Student: The target is Mini-ribonuclease 3: MDNQQDNHIKLLNPLTLAYMGDAVLDQYVRTYIVLKLKSKPNKLHQMSKKYVSAKSQAQTLEYLMEQEWFTDEEMDILKRGRNAKSHTKAKNTDVQTYRKSSAIEAVIGFLYLEKREERLEALLNKIITIVNER

The starting binder is a nanobody: EVQLQASGGGLVQPGGSLRLSCAASGINLDYYLVSWYRQAPGKQREVVATIMGENVETYQDSVEGRFTISRDMAKNTVYLQMNSLKPEDTAVYFCNARLVINLGKGYWGQGTQVTVSS

This is the structural model for those sequences.
């Protein structure tokens, strides 16, 4: 199997990468919450927002950038993601917050599609930790 | 190369205690969902306890309150503290490390025998 065409994942549209990253983050967060809360279905959705809201993701991105946590390759994805033209207006979210949340999701999607398994798990674990300490 | 080394089994009287260890090389267990399983003779392997992250723990009902799973991040090791052991806890115990995202792959340790007998 020739992986040359599949290895161009970083050339995918950043919003396409974020589309995948949204699902990956959501799956990880749901696993964490289910194991932590163990039983209360009506609280699961409410707890999920703590980790996956655009506001939370934007704050997490800002913190990780201040810590210089991302590799150069991941920084390239972030810059492209923040420059992507998505003008979705939400009543509770400004454009800059949405762009930041989409950018971190693009990195998550990139790592997932590139099968960077340990790096992906490290990022997802770090996101949980940062939110828990906020 | 990834290796998990399970140890700490032995023969113990009912009511006694044992501490099992699962030490890893080749991976950082901090990023893995780590589970202890056990298999009694003639039975299917069953999950006993699971730890995710630093201290998010789940337990099989029959061991909750008696067993404690924990993690030592500095030693890259996960423990199972087994107290108030009963004859029905007799089994070969295995540790498993899986990525949360990649459900198809995991690493298994060699089993360690726990025997609870008068």

Tutor: Every structure, gain, loss and tie here is a computational estimate, not a measurement.

Student: Numbering each chain sequentially, how does a binder with p.Leu33Asp, p.Val100Pro and p.Asn102Gly stack up against its parent, the starting design?

Tutor: Far behind in predicted binding, with no reliable placement. In the parent's CDR3, the Val100 backbone hydrogen-bonds to target Gln27 and Glu121, and Asn102 to target Glu117. Proline lacks a backbone NH and glycine a side chain, so both could break bonds, though their effects can't be separated from the aspartate's.

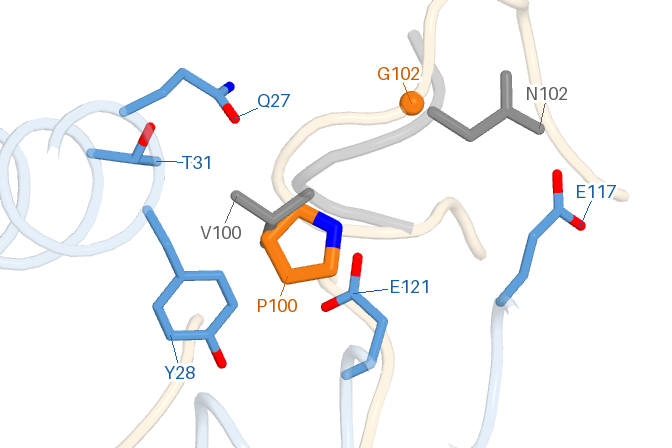
Substitutions p.Val100Pro and p.Asn102Gly overlaid on the parent's pose, with old side chains gray, new ones orange, and target Gln27, Glu117 and Glu121 blue. Here and below, any dashes link polar atoms that lie close in one sampled model; the text goes by what most predictions agree on, which may be fewer bonds.

Student: True or false: p.Met52Leu with p.Ile101Phe would boost affinity.

Tutor: False; predicted affinity drops, and the pose is uncertain. The parent's Met52, in CDR2, lies against target Tyr28, Thr31, Tyr32 and Leu35, while its Ile101 nestles among target Val24, Tyr28, Tyr112, Leu120 and Leu124. Both replacements remain hydrophobic, so shape may be the problem.

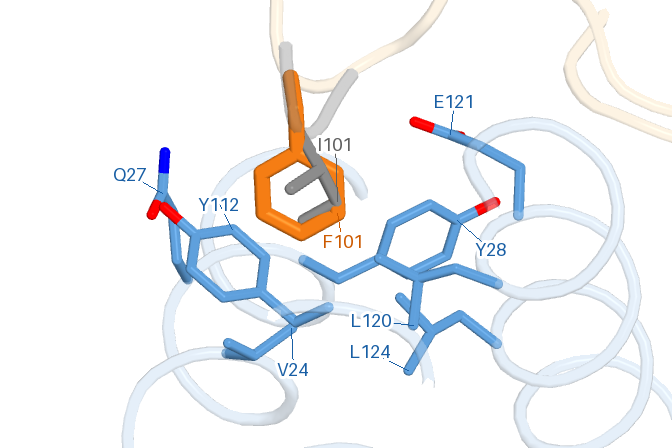
Substitution p.Ile101Phe with target Val24, Tyr28, Tyr112, Leu120 and Leu124.

Student: Would p.Val100Asn alone help or hurt?

Tutor: Hurt badly, by prediction, leaving no dependable pose. Besides its backbone bonds, binder Val100 rests against target Tyr28 and Thr31. Asparagine is similar in size but polar, and probably suits that surface poorly.

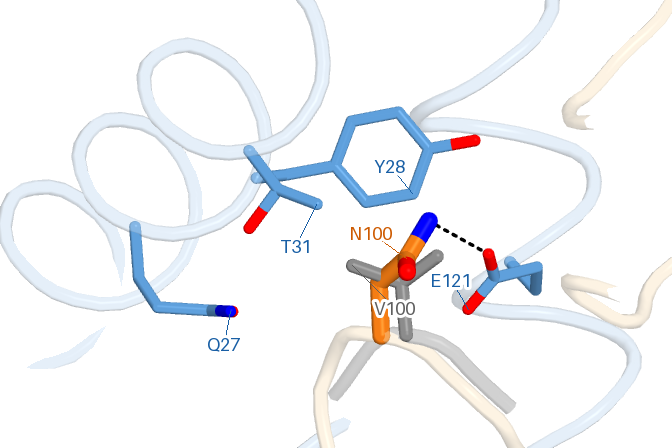
Substitution p.Val100Asn with target Gln27, Tyr28, Thr31 and Glu121.

Student: Is p.Val100Pro with p.Ile101Tyr an improvement?

Tutor: No, a large predicted step backward, without a trustworthy pose. Both parent residues hydrogen-bond to target Glu121 through their backbones. Proline may distort that stretch, and tyrosine may crowd the space isoleucine fills.

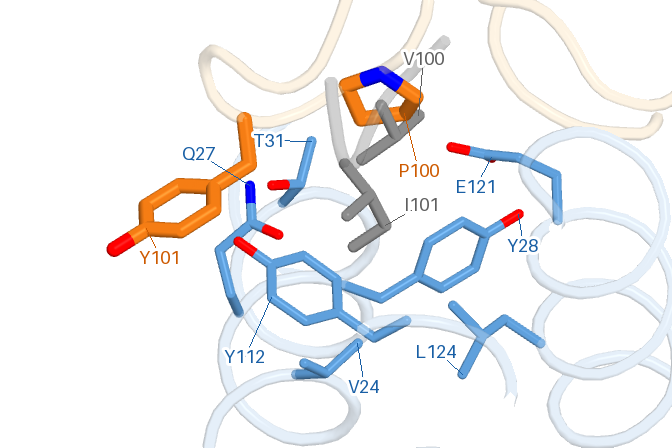
Substitutions p.Val100Pro and p.Ile101Tyr on the parent's pose, near target Tyr28, Tyr112 and Glu121.

Student: Would you classify p.Val56Trp with p.Asn102Arg as affinity-enhancing, affinity-reducing or neutral?

Tutor: Affinity-reducing, as modelled. Binder Arg102 forms a salt bridge with target Glu117, and binder Trp56 reaches target Ile128. But binder positions 52, 56 and 58 all lose their hold on target Leu35, which may outweigh those gains.

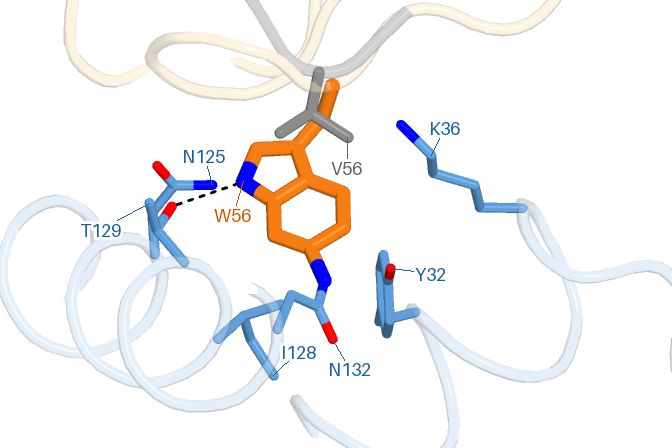
Substitution p.Val56Trp, with the parent overlaid on the new pose, near target Tyr32, Lys36 and Ile128.

Student: How does p.Leu99Arg compare with the parent?

Tutor: Behind it in predicted binding. Binder Leu99 lies along target Glu117 and Glu121. Arginine gains a salt bridge to the former but leaves the latter, and binder Ile101 loses target Leu120. Glutamates have nonpolar stems, and covering them may matter more here than pairing charges.

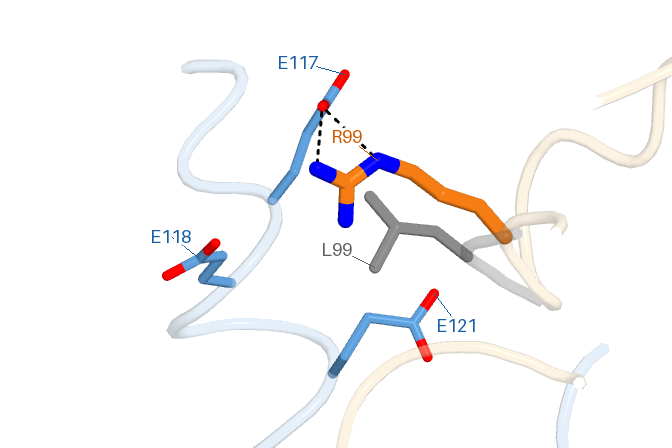
Substitution p.Leu99Arg with target Glu117, Glu118 and Glu121.

Student: True or false: p.Tyr31Leu would raise affinity.

Tutor: True, predicted affinity rises, and this becomes the parent. In CDR1, leucine keeps tyrosine's contact with target Ala122 and adds target Glu121, perhaps fitting that helix more closely. Meanwhile, binder Ile101 gains target Glu117 but loses target Val24, Tyr28 and Tyr112.

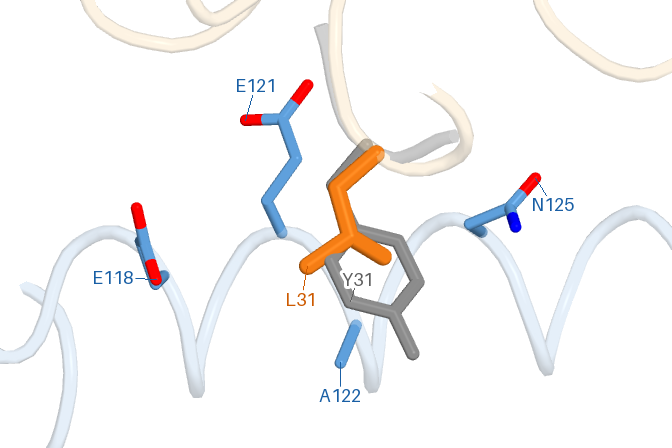
Substitution p.Tyr31Leu with target Glu118, Glu121, Ala122 and Asn125.

Student: Would p.Leu31Glu, p.Val56Arg and p.Leu99Tyr help or hurt?

Tutor: They're predicted to hurt greatly, and the binder can't be placed reliably. Glutamate could be repelled by target Glu121, and arginine by target Lys36, which binder Val56 touches. Tyrosine may be too bulky. This round can't distinguish those explanations.

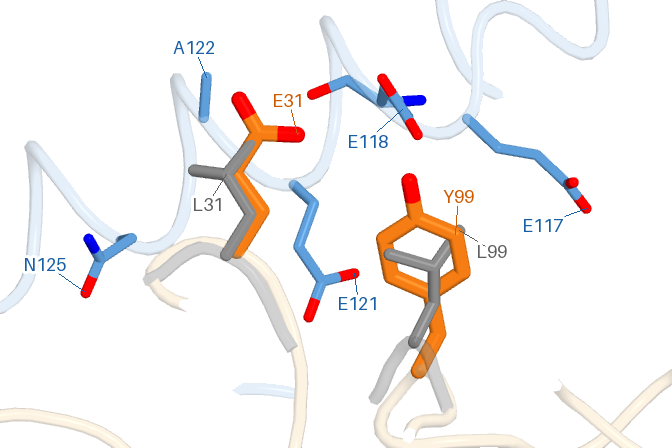
Substitutions p.Leu31Glu and p.Leu99Tyr on the parent's pose, near target Glu117, Glu121 and Ala122.

Student: Does p.Leu99Trp improve on the parent?

Tutor: No, it's a major computed setback, with no convincing pose. The large indole presumably doesn't fit where binder Leu99 meets target Glu117 and Glu121.

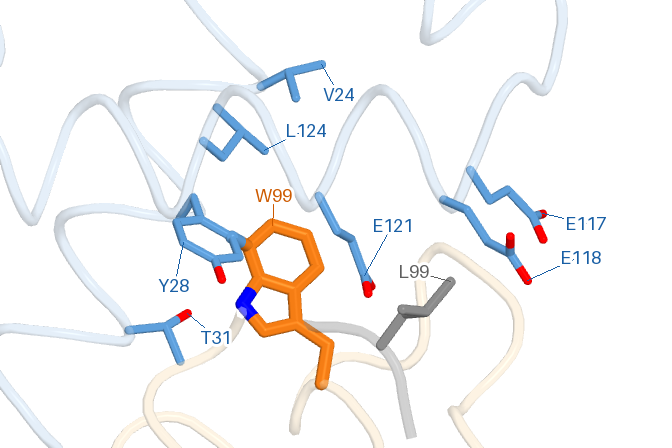
Substitution p.Leu99Trp with target Tyr28, Glu117, Glu118 and Glu121.

Student: How would you classify p.Tyr32Arg, p.Met52Asn and p.Val100Lys together?

Tutor: Strongly affinity-reducing in the prediction, with the pose unresolved. The parent's Tyr32 hydrogen-bonds to target Glu118, while its Met52 and Val100 cover target Tyr28 and Thr31. Burying an amide and a charge on that patch is plausibly costly.

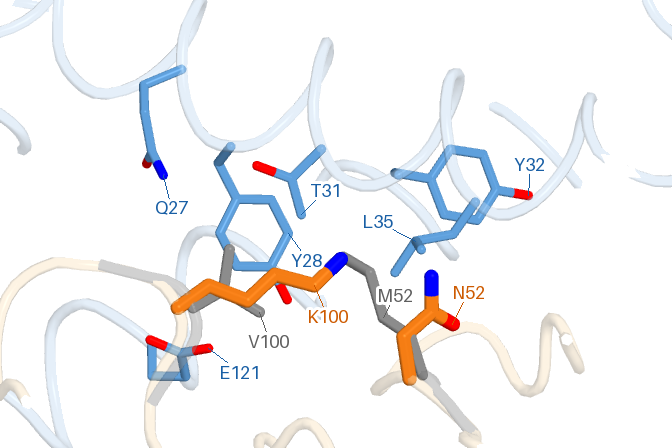
Substitutions p.Met52Asn and p.Val100Lys on the parent's pose, near target Tyr28, Thr31 and Leu35.

Student: How does p.Met52Arg stack up by itself?

Tutor: Far behind in predicted binding, and without a credible pose. Arginine is long and flexible like methionine, but its charge probably sits badly among target Tyr28, Tyr32 and Leu35.

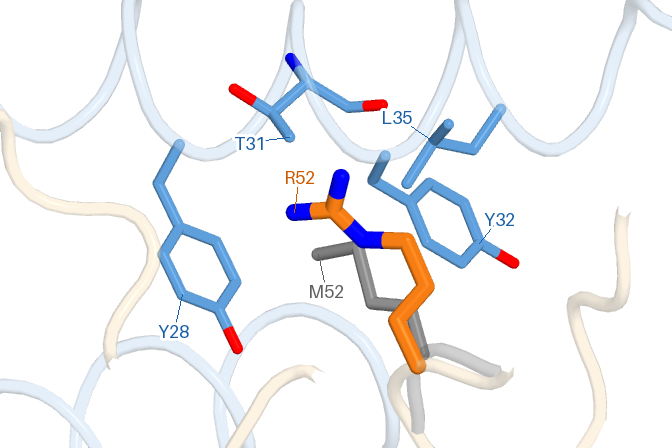
Substitution p.Met52Arg on the parent's pose, near target Tyr28, Thr31, Tyr32 and Leu35.

Student: True or false: p.Gly53Val with p.Ile101Val would strengthen binding.

Tutor: True, computed affinity goes up, and both carry forward. Binder Gly53 only grazes target Asn125, whereas valine settles against target Tyr32, Asn125 and Ile128. New hydrogen bonds link the binder's Asp30 backbone to target Asn125, and binder Glu54 to target Thr129. Binder Val101 keeps isoleucine's contacts. The pair may work by filling a gap beside CDR2, though neither substitution is tested alone.

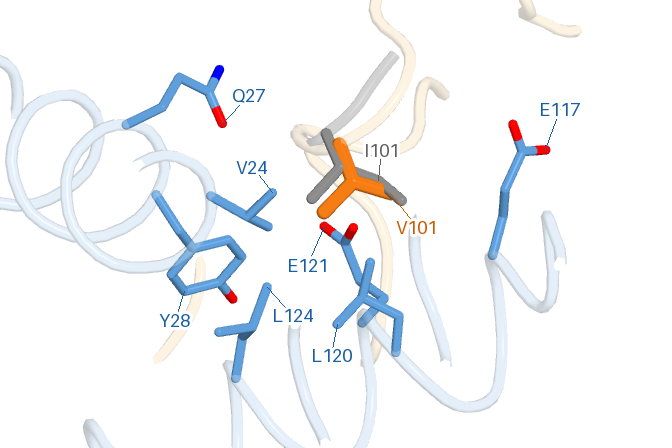
Substitution p.Ile101Val with target Glu117, Leu120 and Glu121.

Student: Do p.Glu54Tyr and p.Leu99Val help or hurt?

Tutor: They hurt predicted binding severely. Binder Tyr54 touches target Thr129, Asn132 and Glu133 but lacks glutamate's hydrogen bonds to Thr129 and Asn132. Binder Val99 keeps leucine's partners, while binder Tyr32 loses target Glu118. The lost bonds may matter, although binder Asn28 gains a backbone bond to that same glutamate.

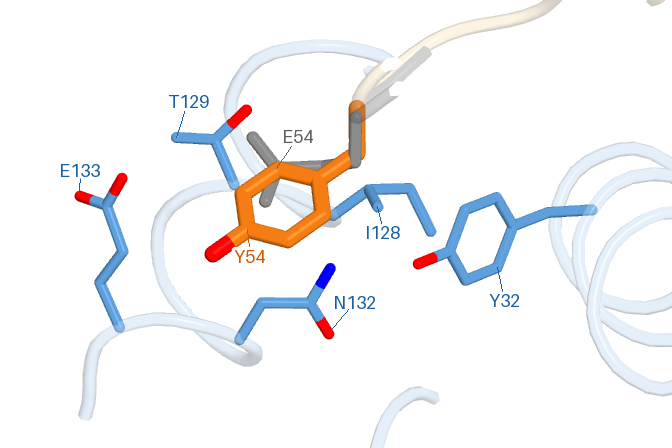
Substitution p.Glu54Tyr with target Thr129, Asn132 and Glu133.

Student: Are p.Leu33Pro, p.Thr58Pro and p.Leu99Ile an improvement?

Tutor: No, a big predicted step backward, with no clear placement. The parent's Thr58 leans on target Leu35, which its Leu33 just brushes. Prolines could disturb the strands supporting the binding loops, and isoleucine's earlier branching could alter the fit at binder position 99.

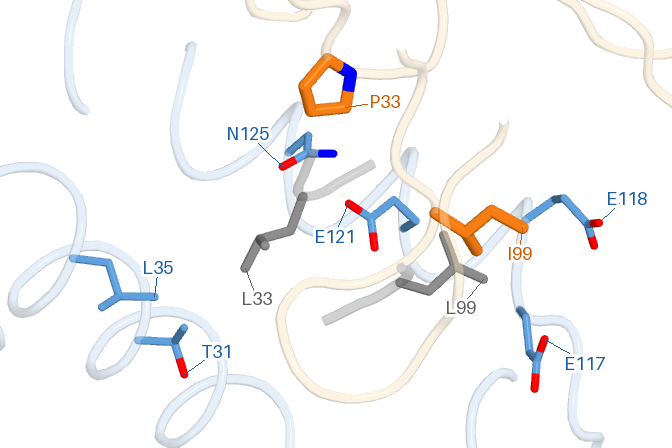
Substitutions p.Leu33Pro and p.Leu99Ile with target Thr31, Leu35, Glu117 and Glu121.

Student: Are p.Asp30Asn, p.Leu103Met and p.Lys105Asn enhancing, reducing or neutral?

Tutor: Neutral by prediction, so the parent stays. Binder residue 30 bonds to target Asn125 through its backbone, which asparagine preserves, and binder Met103 only skims target Gln27. Binder Lys105's salt bridge to target Glu117 disappears, suggesting it is dispensable in this parent.

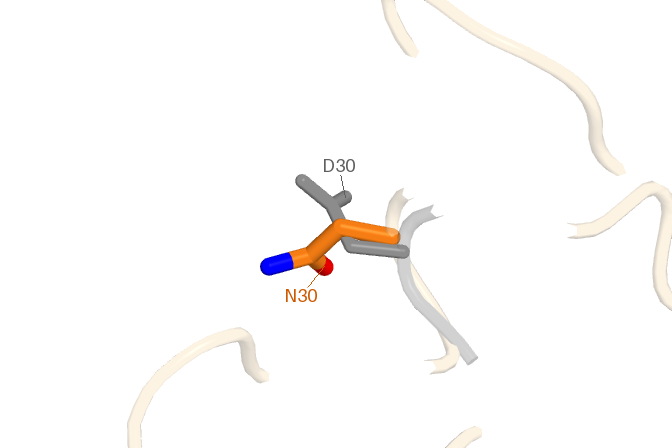
Substitution p.Asp30Asn, with no target residue near enough to draw.

Student: Where do p.Ile27Gln, p.Tyr32Ile and p.Thr50Ser leave the binder relative to the parent?

Tutor: Far behind in expected affinity, with the pose in doubt. Isoleucine can't reproduce binder Tyr32's hydrogen bond to target Glu118, but that needn't be the cause. Binder Ile27 and Thr50 have little or no target contact, so the contacts leave their roles unexplained.

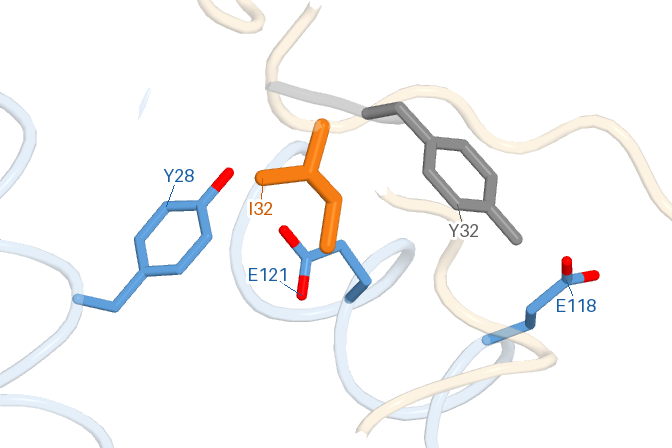
Substitution p.Tyr32Ile on the parent's pose, near target Tyr28, Glu118 and Glu121.

Student: True or false: p.Tyr32Leu, p.Glu57Thr and p.Gly104Asn would boost affinity.

Tutor: True, predicted affinity increases, and all three are kept. Binder Leu32 gives up the bond to target Glu118, so that bond appears inessential. Binder Thr57 stays at the fringe of target Leu35 and Lys38, and binder Asn104 makes no lasting contact. Binder Val101 gains packing against target Glu121, while it and binder Asn102 lose target Glu117. These contacts don't readily explain the gain.

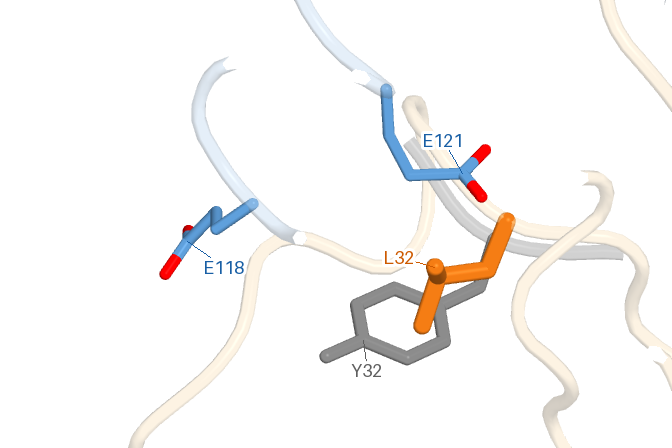
Substitution p.Tyr32Leu with target Glu118 and Glu121.

Student: Which design is best overall?

Tutor: That one, carrying p.Tyr31Leu, p.Tyr32Leu, p.Gly53Val, p.Glu57Thr, p.Ile101Val and p.Gly104Asn. Its interface is confidently modelled, and it is predicted to bind far better than the starting design: EVQLQASGGGLVQPGGSLRLSCAASGINLDLLLVSWYRQAPGKQREVVATIMVENVTTYQDSVEGRFTISRDMAKNTVYLQMNSLKPEDTAVYFCNARLVVNLNKGYWGQGTQVTVSS

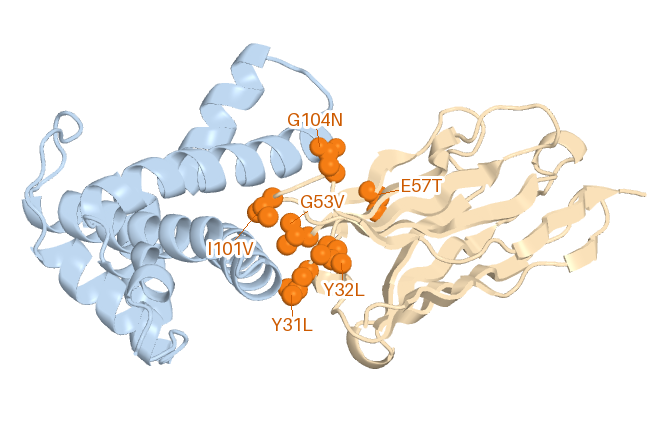
The whole final complex, with the target pale blue, the binder pale orange and side chains that differ from the start as orange spheres.

Student: What does this target want from a binder?

Tutor: The predictions favor modestly sized hydrophobic side chains against its helices. Binder Met52, Val56 and Val100, helped by Thr58, cover the patch formed by target Tyr28, Thr31, Tyr32 and Leu35, and binder Val53 extends it to target Ile128. Binder Leu31, Leu99 and Val101 follow the target helix from Glu117 to Asn125.

The favored design also makes backbone hydrogen bonds from binder positions 30, 100 and 101, and pairs binder Glu54 with target Thr129 and Asn132.

Single substitutions argue against arginine at binder position 52, asparagine at 100, and arginine or tryptophan at 99. Prolines at 33, 58 or 100 and aromatics at 54 or 101 look unfavorable too, though only combinations test them. Above all, the predictions favor preserving close nonpolar packing over trading it for a salt bridge to target Glu117.